The target is a phosphotransferase system EIIB component type 2/3 domain-containing protein from Erysipelotrichaceae.

Target sequence: MKKIILLCIHGMSAHLIAQKLQEALPETEIISMGIEQLAINDEISQILLAPQIRYCENELKNTYPNILIQVISMDNYASMDVMGIIEECKI

Starting antibody Fv, numbered sequentially along each chain: VH: QVQLVQSGAELKKPGASVKLSCKASGYTFERYLMSWVKQATGQGLEWIGEILLRIDFIYYNEKFKGRATLTADKSTSTAYMELRSLRSEDSAVYFCARSKSGIYLDIWGTGTTVTVSS VL: DIQMTQSPSSLSASVGDRVTITCKASDHVLIDLAWYQQKPGQAPRLLISGGEILHTGVPSRFSGSGTGKDYTLTISSLQPEDFATYYCQQSFDAPETFGGGTKVEIK

Structure prediction before any mutation:
């Protein structure tokens, strides 16, 4: 089963987006968590970054070079465009 | 109980620096973010920046970038904010406040009054 | 930066009144909005997170609602301890920004 982390820093919006993504991707496990709680294991295939933490993209890519790390665009995130997020982040 | 205790009032002259402290207790310090907020007399609240203690990442409000420095000492559970090249408009109460993903500024420090006068 | 416009800037009310305070964001903040109460000489206190979630220990007469750009804090029956200044805050995009505040005064 594919596991994807939606990583955030503030607020409830990431939980809401993760819930919407999970409804659209029933065979994929979508896990939202704060960057202060980030835990990576061999089961994680991809990390999606909420736009609020886009500043961490390069540091995270350097720390986890074997994991696909994608920033969700502000436009898709703010509009809750689940299909746009899926296409944009190559899920 | 969860507390943030801040250092005492500071009286400074223009051009000086000040370093404020914020001692945390009652929780695991590095599992939260620490934010700093300015409140000038008769003004609202202005966010200075935050430090993500787990990864030592710091984000500054552009308004304070270059003058403010956020640091922390994890062994003493103490956050610090240094503000350099003080001006009269830096006279304010400065708060530290804790946050966690999904929880905004849930615990606030007692505040430190900084007065900058010639 | 996302600007938060809070209204009214002040209001006068009596104990028992229903009070409504609004906060409008210049861009969508997708429920990443909090409300704080501040009394003179004190630090702010978190009331509402996620636009509508009551923080632990906050009386149920406080409620939040809204989505997108428009959010409301309501006090259903004002109590003597509720005379304070109220601030909204967005945490959707850095820098985090606060509304200008609403001072609730005794009539």
């Amino acid at each position: 089963m594919k596991k994807i982390i939606l990583l955030c820093i503030h607020g409830m919006s990431a939980h809401l987006i993760a819930q919407k993504l999970q409804e659209a991707l029933p065979e994929t496990e979508i896990i939202s968590m704060g960057i202060e709680q980030l835990a990576i294991n061999d089961e994680i295939s991809q990390i999606l970054l909420a736009p609020q933490i886009r500043y961490c993209e390069n540091e995270l890519k350097n720390t986890y070079p074997n994991i696909l790390i994608q920033v969700i665009s502000m436009d898709n995130y703010a509009s809750m465009d689940v299909m746009g997020i899926i296409e944009e982040c190559k899920i | 109980q969860v507390q943030l205790v801040q250092s005492g009032a500071e009286l400074k002259k223009p051009g000086a620096s000040v370093k404020l402290s914020c001692k945390a207790s009652g929780y695991t310090f590095e599992r939260y973010l620490m934010s700093w907020v300015k409140q000038a007399t008769g003004q609202g609240l202005e966010w200075i920046g935050e430090i993500l203690l787990r990864i030592d990442f710091i984000y500054y409000n552009e308004k304070f970038k270059g003058r403010a420095t956020l640091t922390a000492d994890k062994s003493t559970s103490t956050a610090y904010m240094e503000l350099r090249s003080l001006r009269s408009e830096d006279s304010a109460v400065y708060f530290c406040a804790r946050s966690k993903s999904g929880i905004y500024l849930d615990i606030w420090g007692t505040g430190t009054t900084v007065t900058v006068s010639s | 930066d996302i600007q938060m416009t809070q209204s009214p800037s002040s209001l006068s009310a009596s104990v028992g009144d229903r009070v409504t305070i609004t906060c409008k964001a210049s861009d969508h903040v997708l429920i990443d909005l909090a409300w704080y109460q501040q009394k003179p000489g004190q630090a702010p206190r978190l009331l509402i997170s996620g636009g509508e979630i009551l923080h632990t220990g906050v009386p149920s007469r406080f409620s939040g609602s809204g989505t997108g750009k428009d959010y409301t804090l309501t006090i259903s029956s004002l109590q003597p301890e509720d005379f304070a200044t109220y601030y909204c805050q967005q945490s959707f995009d850095a820098p985090e920004t606060f509304g200008g505040g609403t001072k609730v005064e005794i009539k």

All structures and binding effects described here are predicted by computation; none has been measured.

Heavy-chain R31S+L33M+Y59I with light-chain S91R is a probable improvement on the starting design, our initial reference. In CDR-L3, light-chain S91 only rests against target H10, whereas arginine adds hydrogen bonds to it. In CDR-H1, heavy-chain M33 keeps the leucine's contact with target I9 and trades E36 for H10. Heavy-chain I59 gives up the tyrosine's packing on target Y55, and position 31 only grazes target E36 either way. Heavy-chain G102 also gains a backbone hydrogen bond to target H10. Closer engagement of this histidine may explain the gain, though no single replacement can take the credit. The mutant becomes the reference.

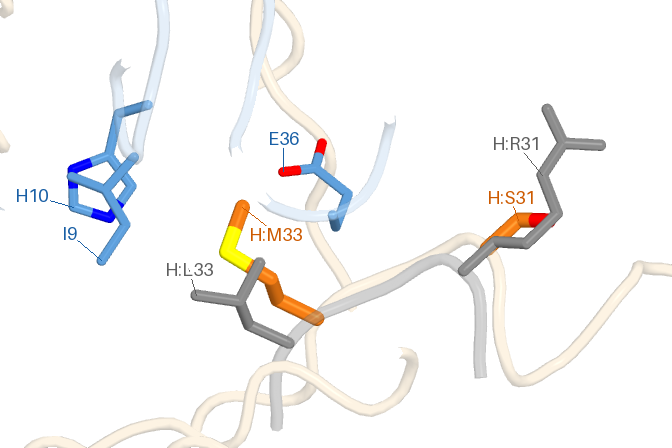
Heavy-chain L33M and R31S near target I9, H10 and E36, with old side chains gray, new ones orange and target residues blue. These views use one predicted model apiece and draw its polar contacts as dashes; the discussion ignores those that don't recur across predictions.

Light-chain L30E is predicted to give a worse binder. The leucine, in CDR-L1, lies against target S13, Y77, A78 and M80, while glutamate retains only M80. This largely nonpolar patch probably offers little to compensate a partly buried charge. Leucine stays.

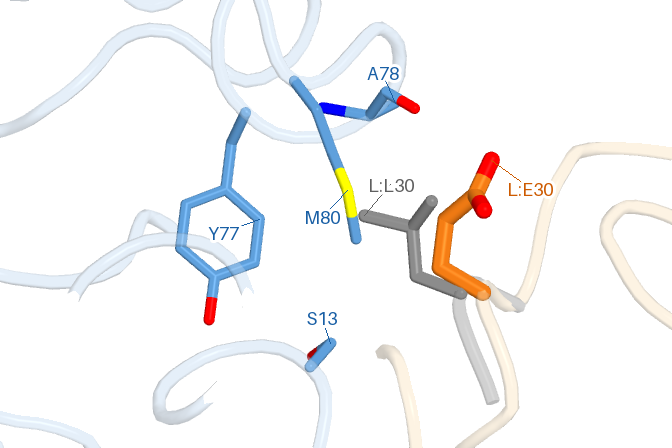
Light-chain L30E with target S13, Y77, A78 and M80.

For light-chain F92T, the computed verdict is strongly destabilizing for binding. The phenylalanine, in CDR-L3, covers target M74, Y77 and A78, and its backbone hydrogen-bonds to Q52. With threonine, the complex cannot be modelled reliably, so there are no new contacts to inspect. Presumably a small polar side chain cannot cover the surface that the ring does. The reference is unchanged.

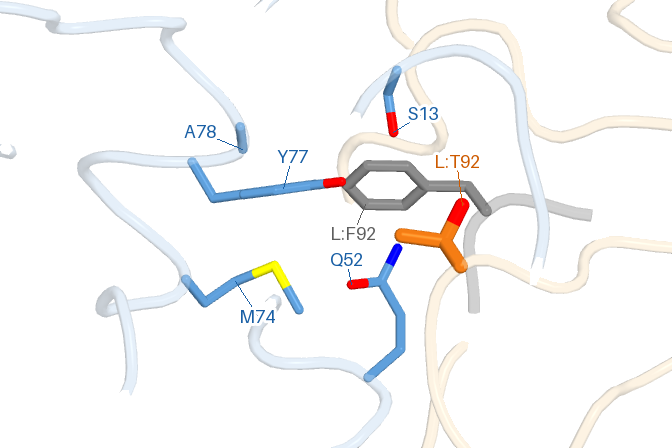
Light-chain F92T with target S13, Q52, M74, Y77 and A78.

If we introduce heavy-chain S101T+Y104N in CDR-H3, the model shows tighter binding. Heavy-chain S101 offers just a backbone hydrogen bond to target E36. Threonine keeps it, adds hydrogen bonds to E36 and the I9 backbone, and packs against H10 and G34. Meanwhile, heavy-chain N104 nearly loses the tyrosine's contact with target M12. The contacts point to threonine, which combines a hydroxyl with a methyl group, but neither replacement is tested alone. Both are carried forward.

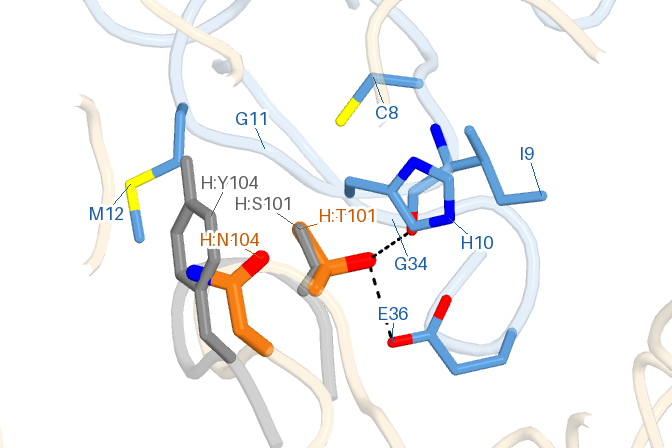
Heavy-chain S101T and Y104N with target C8, I9, H10, G11, M12, G34 and E36.

One would expect the heavy-chain I59V mutant to bind about as tightly as the reference. This CDR-H2 isoleucine only brushes target I9, and the shorter valine makes no lasting contact, so there is apparently little to lose. Isoleucine is retained.

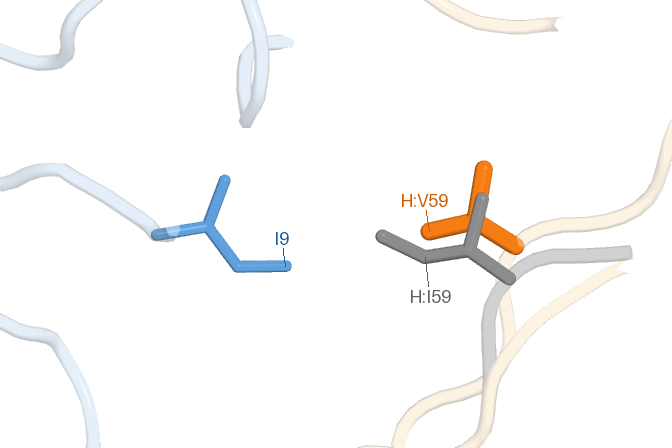
Heavy-chain I59V beside target I9.

Heavy-chain L52N with light-chain F92Y is a probable impairment, and a large one. In CDR-H2, heavy-chain L52 packs against target I9 and I35, whereas asparagine merely skims I35 and E36. Light-chain Y92 preserves the backbone bond to target Q52 and the packing on M74 and Y77, but loses A78. Each replacement brings a polar group to a hydrophobic contact, so either or both could be responsible. Neither is kept.

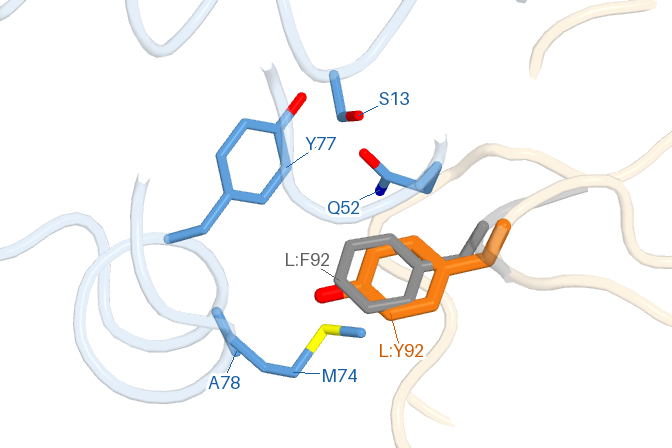
Light-chain F92Y with target S13, Q52, M74, Y77 and A78.

Light-chain F92T+D93Q is predicted to give a much worse binder. Besides removing the ring, it takes away the charge with which light-chain D93 forms a salt bridge to target R54. Again, no trustworthy arrangement of the complex emerges. Since F92T is already very damaging alone, we cannot tell what D93Q costs. The reference stands.

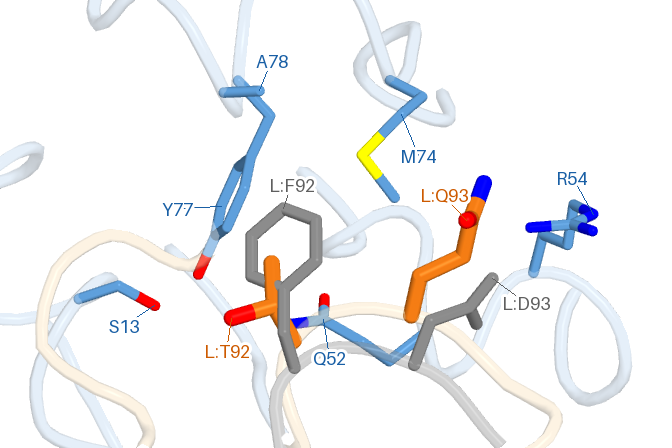
Light-chain F92T and D93Q with target S13, Q52, R54, M74, Y77 and A78.

For light-chain I31M, the computed verdict is neutral for binding. This CDR-L1 isoleucine touches target M12, while methionine reaches L16 on the same helix instead. One hydrophobic contact seems to substitute for another, and the reference keeps isoleucine.

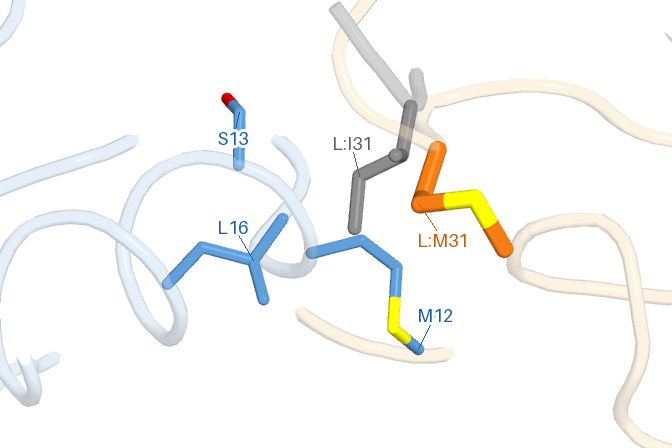
Light-chain I31M with target M12, S13 and L16.

If we introduce heavy-chain L52K with light-chain I31V, the prediction is looser binding. The lysine still packs on target I9 and I35 and adds a salt bridge to E36. The valine keeps target M12 and adds L16. These look like gains, although heavy-chain M33 does lose its contact with target I9. The contacts do not readily explain the result; placing a charge beside two isoleucines may cost more than the salt bridge returns. Both replacements are dropped.

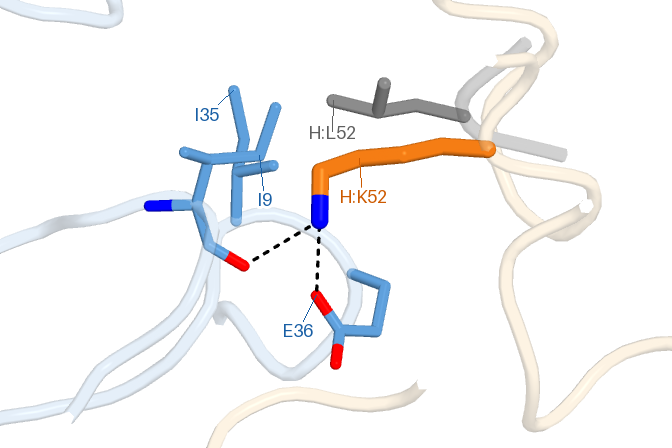
Heavy-chain L52K with target I9, I35 and E36.

One would expect the heavy-chain G102F mutant to bind more tightly than the reference. The glycine, in CDR-H3, contributes a backbone hydrogen bond to target H10. Phenylalanine gives that up but packs against target C8, G11 and H15, while neighboring heavy-chain T101 gains a backbone bond to G11. The ring probably fills space that glycine leaves empty. This mutant is the new reference.

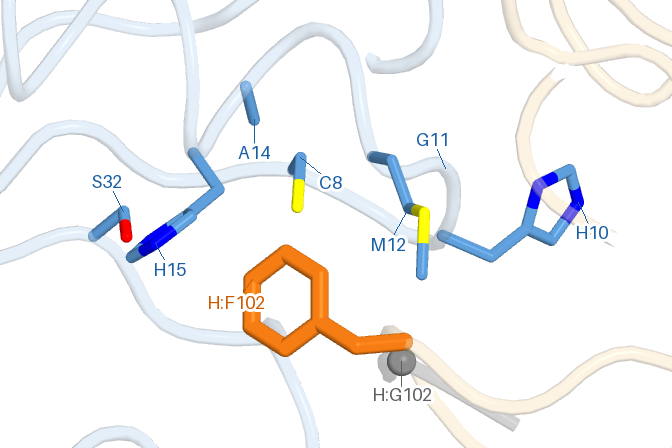
Heavy-chain G102F with target C8, H10, G11, M12, A14, H15 and S32.

Heavy-chain T101S+F102Y with light-chain R91S+D93S is a probable impairment of considerable size. Heavy-chain S101 still hydrogen-bonds to target E36, but loses the packing on H10 and G34 and the backbone bond to G11. Heavy-chain Y102 trades target C8 and H15 for M12 and a hydrogen bond to S32. Light-chain S91 loses the backbone bond to target H10, and light-chain S93 cannot maintain the salt bridge to target R54. With so many contacts disturbed together, the blame cannot be divided. None of the replacements is adopted.

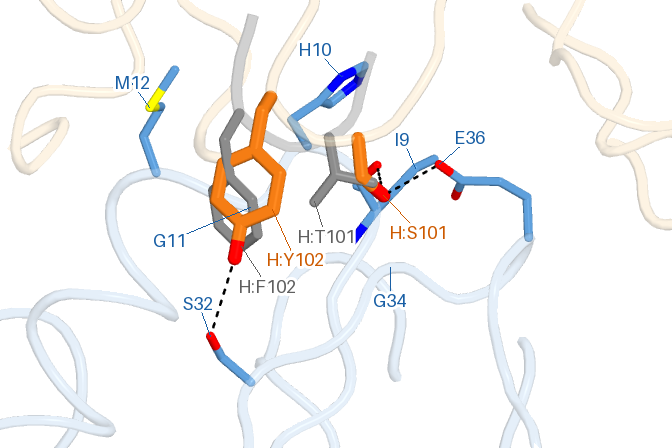
Heavy-chain F102Y and T101S with target I9, H10, G11, M12, S32, G34 and E36.

Light-chain A94I is predicted to give a better binder. The alanine, in CDR-L3, has no persistent contact with the target, but isoleucine reaches target I9. Burying more of that hydrophobic side chain plausibly outweighs the loss of the contact between heavy-chain F102 and target C8. The replacement joins the reference.

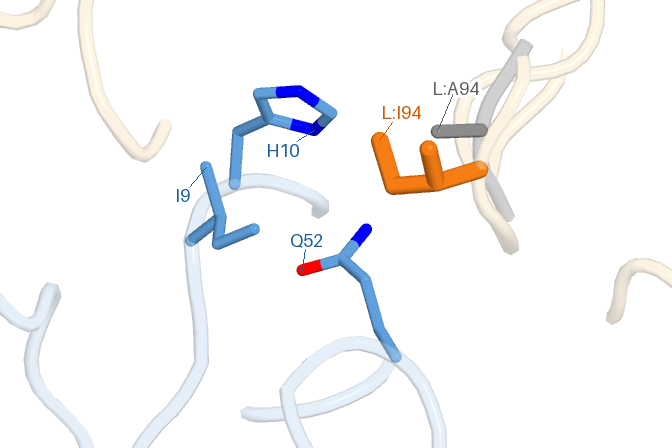
Light-chain A94I with target I9, H10 and Q52.

For heavy-chain M33I, the computed verdict is roughly neutral. Methionine packs on target I9 and H10, whereas isoleucine only grazes H10 and E36, and heavy-chain F57 also loses target Y55. The contacts would suggest a penalty, so they do not account for this outcome. Methionine remains.

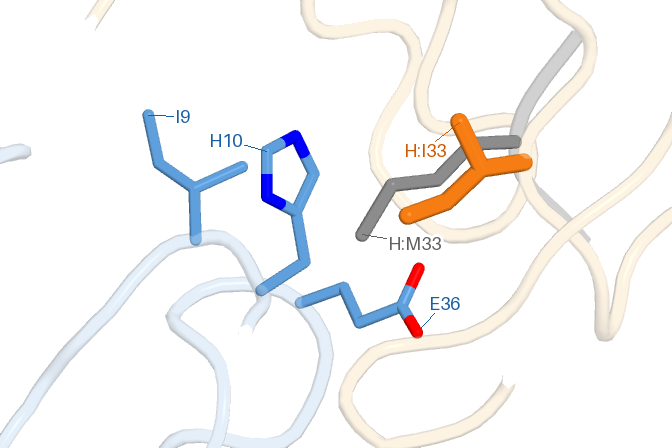
Heavy-chain M33I with target I9, H10 and E36.

If we introduce heavy-chain I55F+I59Y in CDR-H2, the model shows looser binding. Heavy-chain F55 keeps target I35 but loses E36, while heavy-chain Y59 extends from target I9 to Y55 and C56. Some neighbors gain contacts, but heavy-chain M33 loses target H10, F57 loses target Y55, and T101 loses its backbone bond to target G11. The larger rings may shift the fit at the expense of these interactions. The reference keeps both isoleucines.

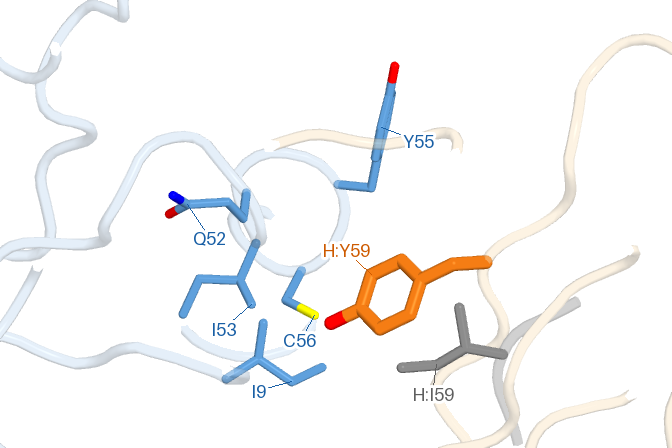
Heavy-chain I59Y with target I9, Q52, I53, Y55 and C56.

One would expect heavy-chain I58K with light-chain R91S to bind more weakly than the reference. Heavy-chain position 58 makes no sustained target contact with either residue. Light-chain S91 still touches target H10 but loses the backbone hydrogen bonds that R91 makes to H10 and Q52, and light-chain E96 stops packing on H10. R91S is the likelier cause, perhaps because arginine helps position its loop, although an indirect effect of I58K remains possible. Neither is carried forward.

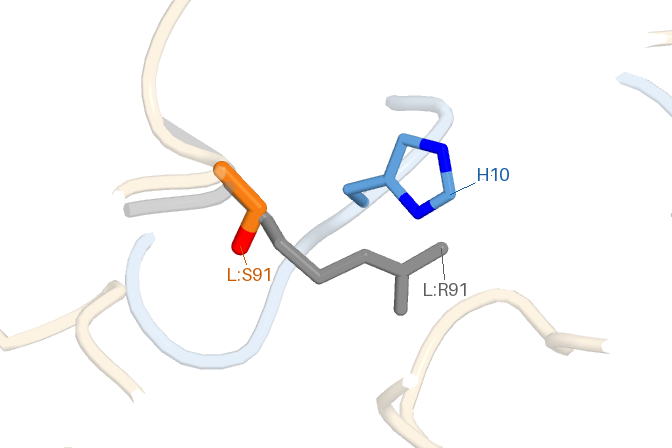
Light-chain R91S beside target H10.

The best design is therefore the light-chain A94I mutant, carrying heavy-chain R31S+L33M+Y59I+S101T+G102F+Y104N and light-chain S91R+A94I in all. It is predicted to bind far better than the starting design, with moderate confidence in the modelled interface.

Its sequence: VH: QVQLVQSGAELKKPGASVKLSCKASGYTFESYMMSWVKQATGQGLEWIGEILLRIDFIIYNEKFKGRATLTADKSTSTAYMELRSLRSEDSAVYFCARSKTFINLDIWGTGTTVTVSS VL: DIQMTQSPSSLSASVGDRVTITCKASDHVLIDLAWYQQKPGQAPRLLISGGEILHTGVPSRFSGSGTGKDYTLTISSLQPEDFATYYCQQRFDIPETFGGGTKVEIK

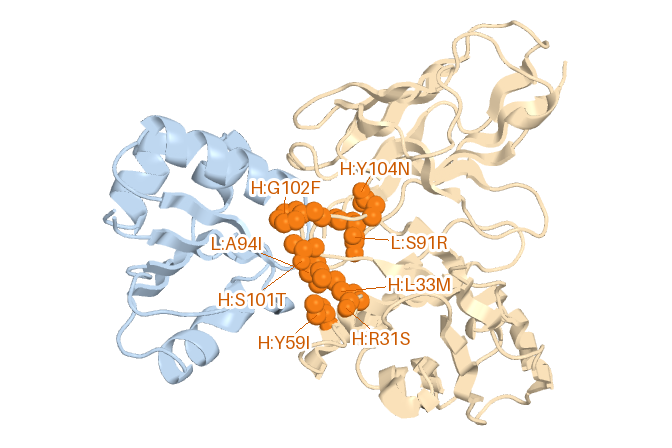
The whole final complex, with the target pale blue, the antibody pale orange and side chains that differ from the start as orange spheres.

The predictions favor a binder that surrounds the target's I9, H10 and G11 loop. Phenylalanine at heavy-chain 102 and isoleucine at light-chain 94 each help individually, apparently by adding hydrophobic packing there. Threonine at heavy-chain 101 and arginine at light-chain 91 are also favored, on evidence from combined replacements. Heavy-chain E50 and light-chain E96 hydrogen-bond to target H10, light-chain D32 bonds to target M12 and S13, and light-chain D93 pairs with target R54, though none is tested alone.

The target surface around M74, Y77, A78 and M80 favors large nonpolar side chains, namely light-chain F92 and L30. Leucine also appears to suit heavy-chain 52, beside target I9. Light-chain 31 and heavy-chain 33 tolerate either isoleucine or methionine, and heavy-chain 59 tolerates valine. The predictions argue against a small polar residue at light-chain 92 or an acid at light-chain 30 and, less directly, against polar or charged residues at heavy-chain 52, serine at light-chain 91, and aromatic rings at heavy-chain 55 and 59 together.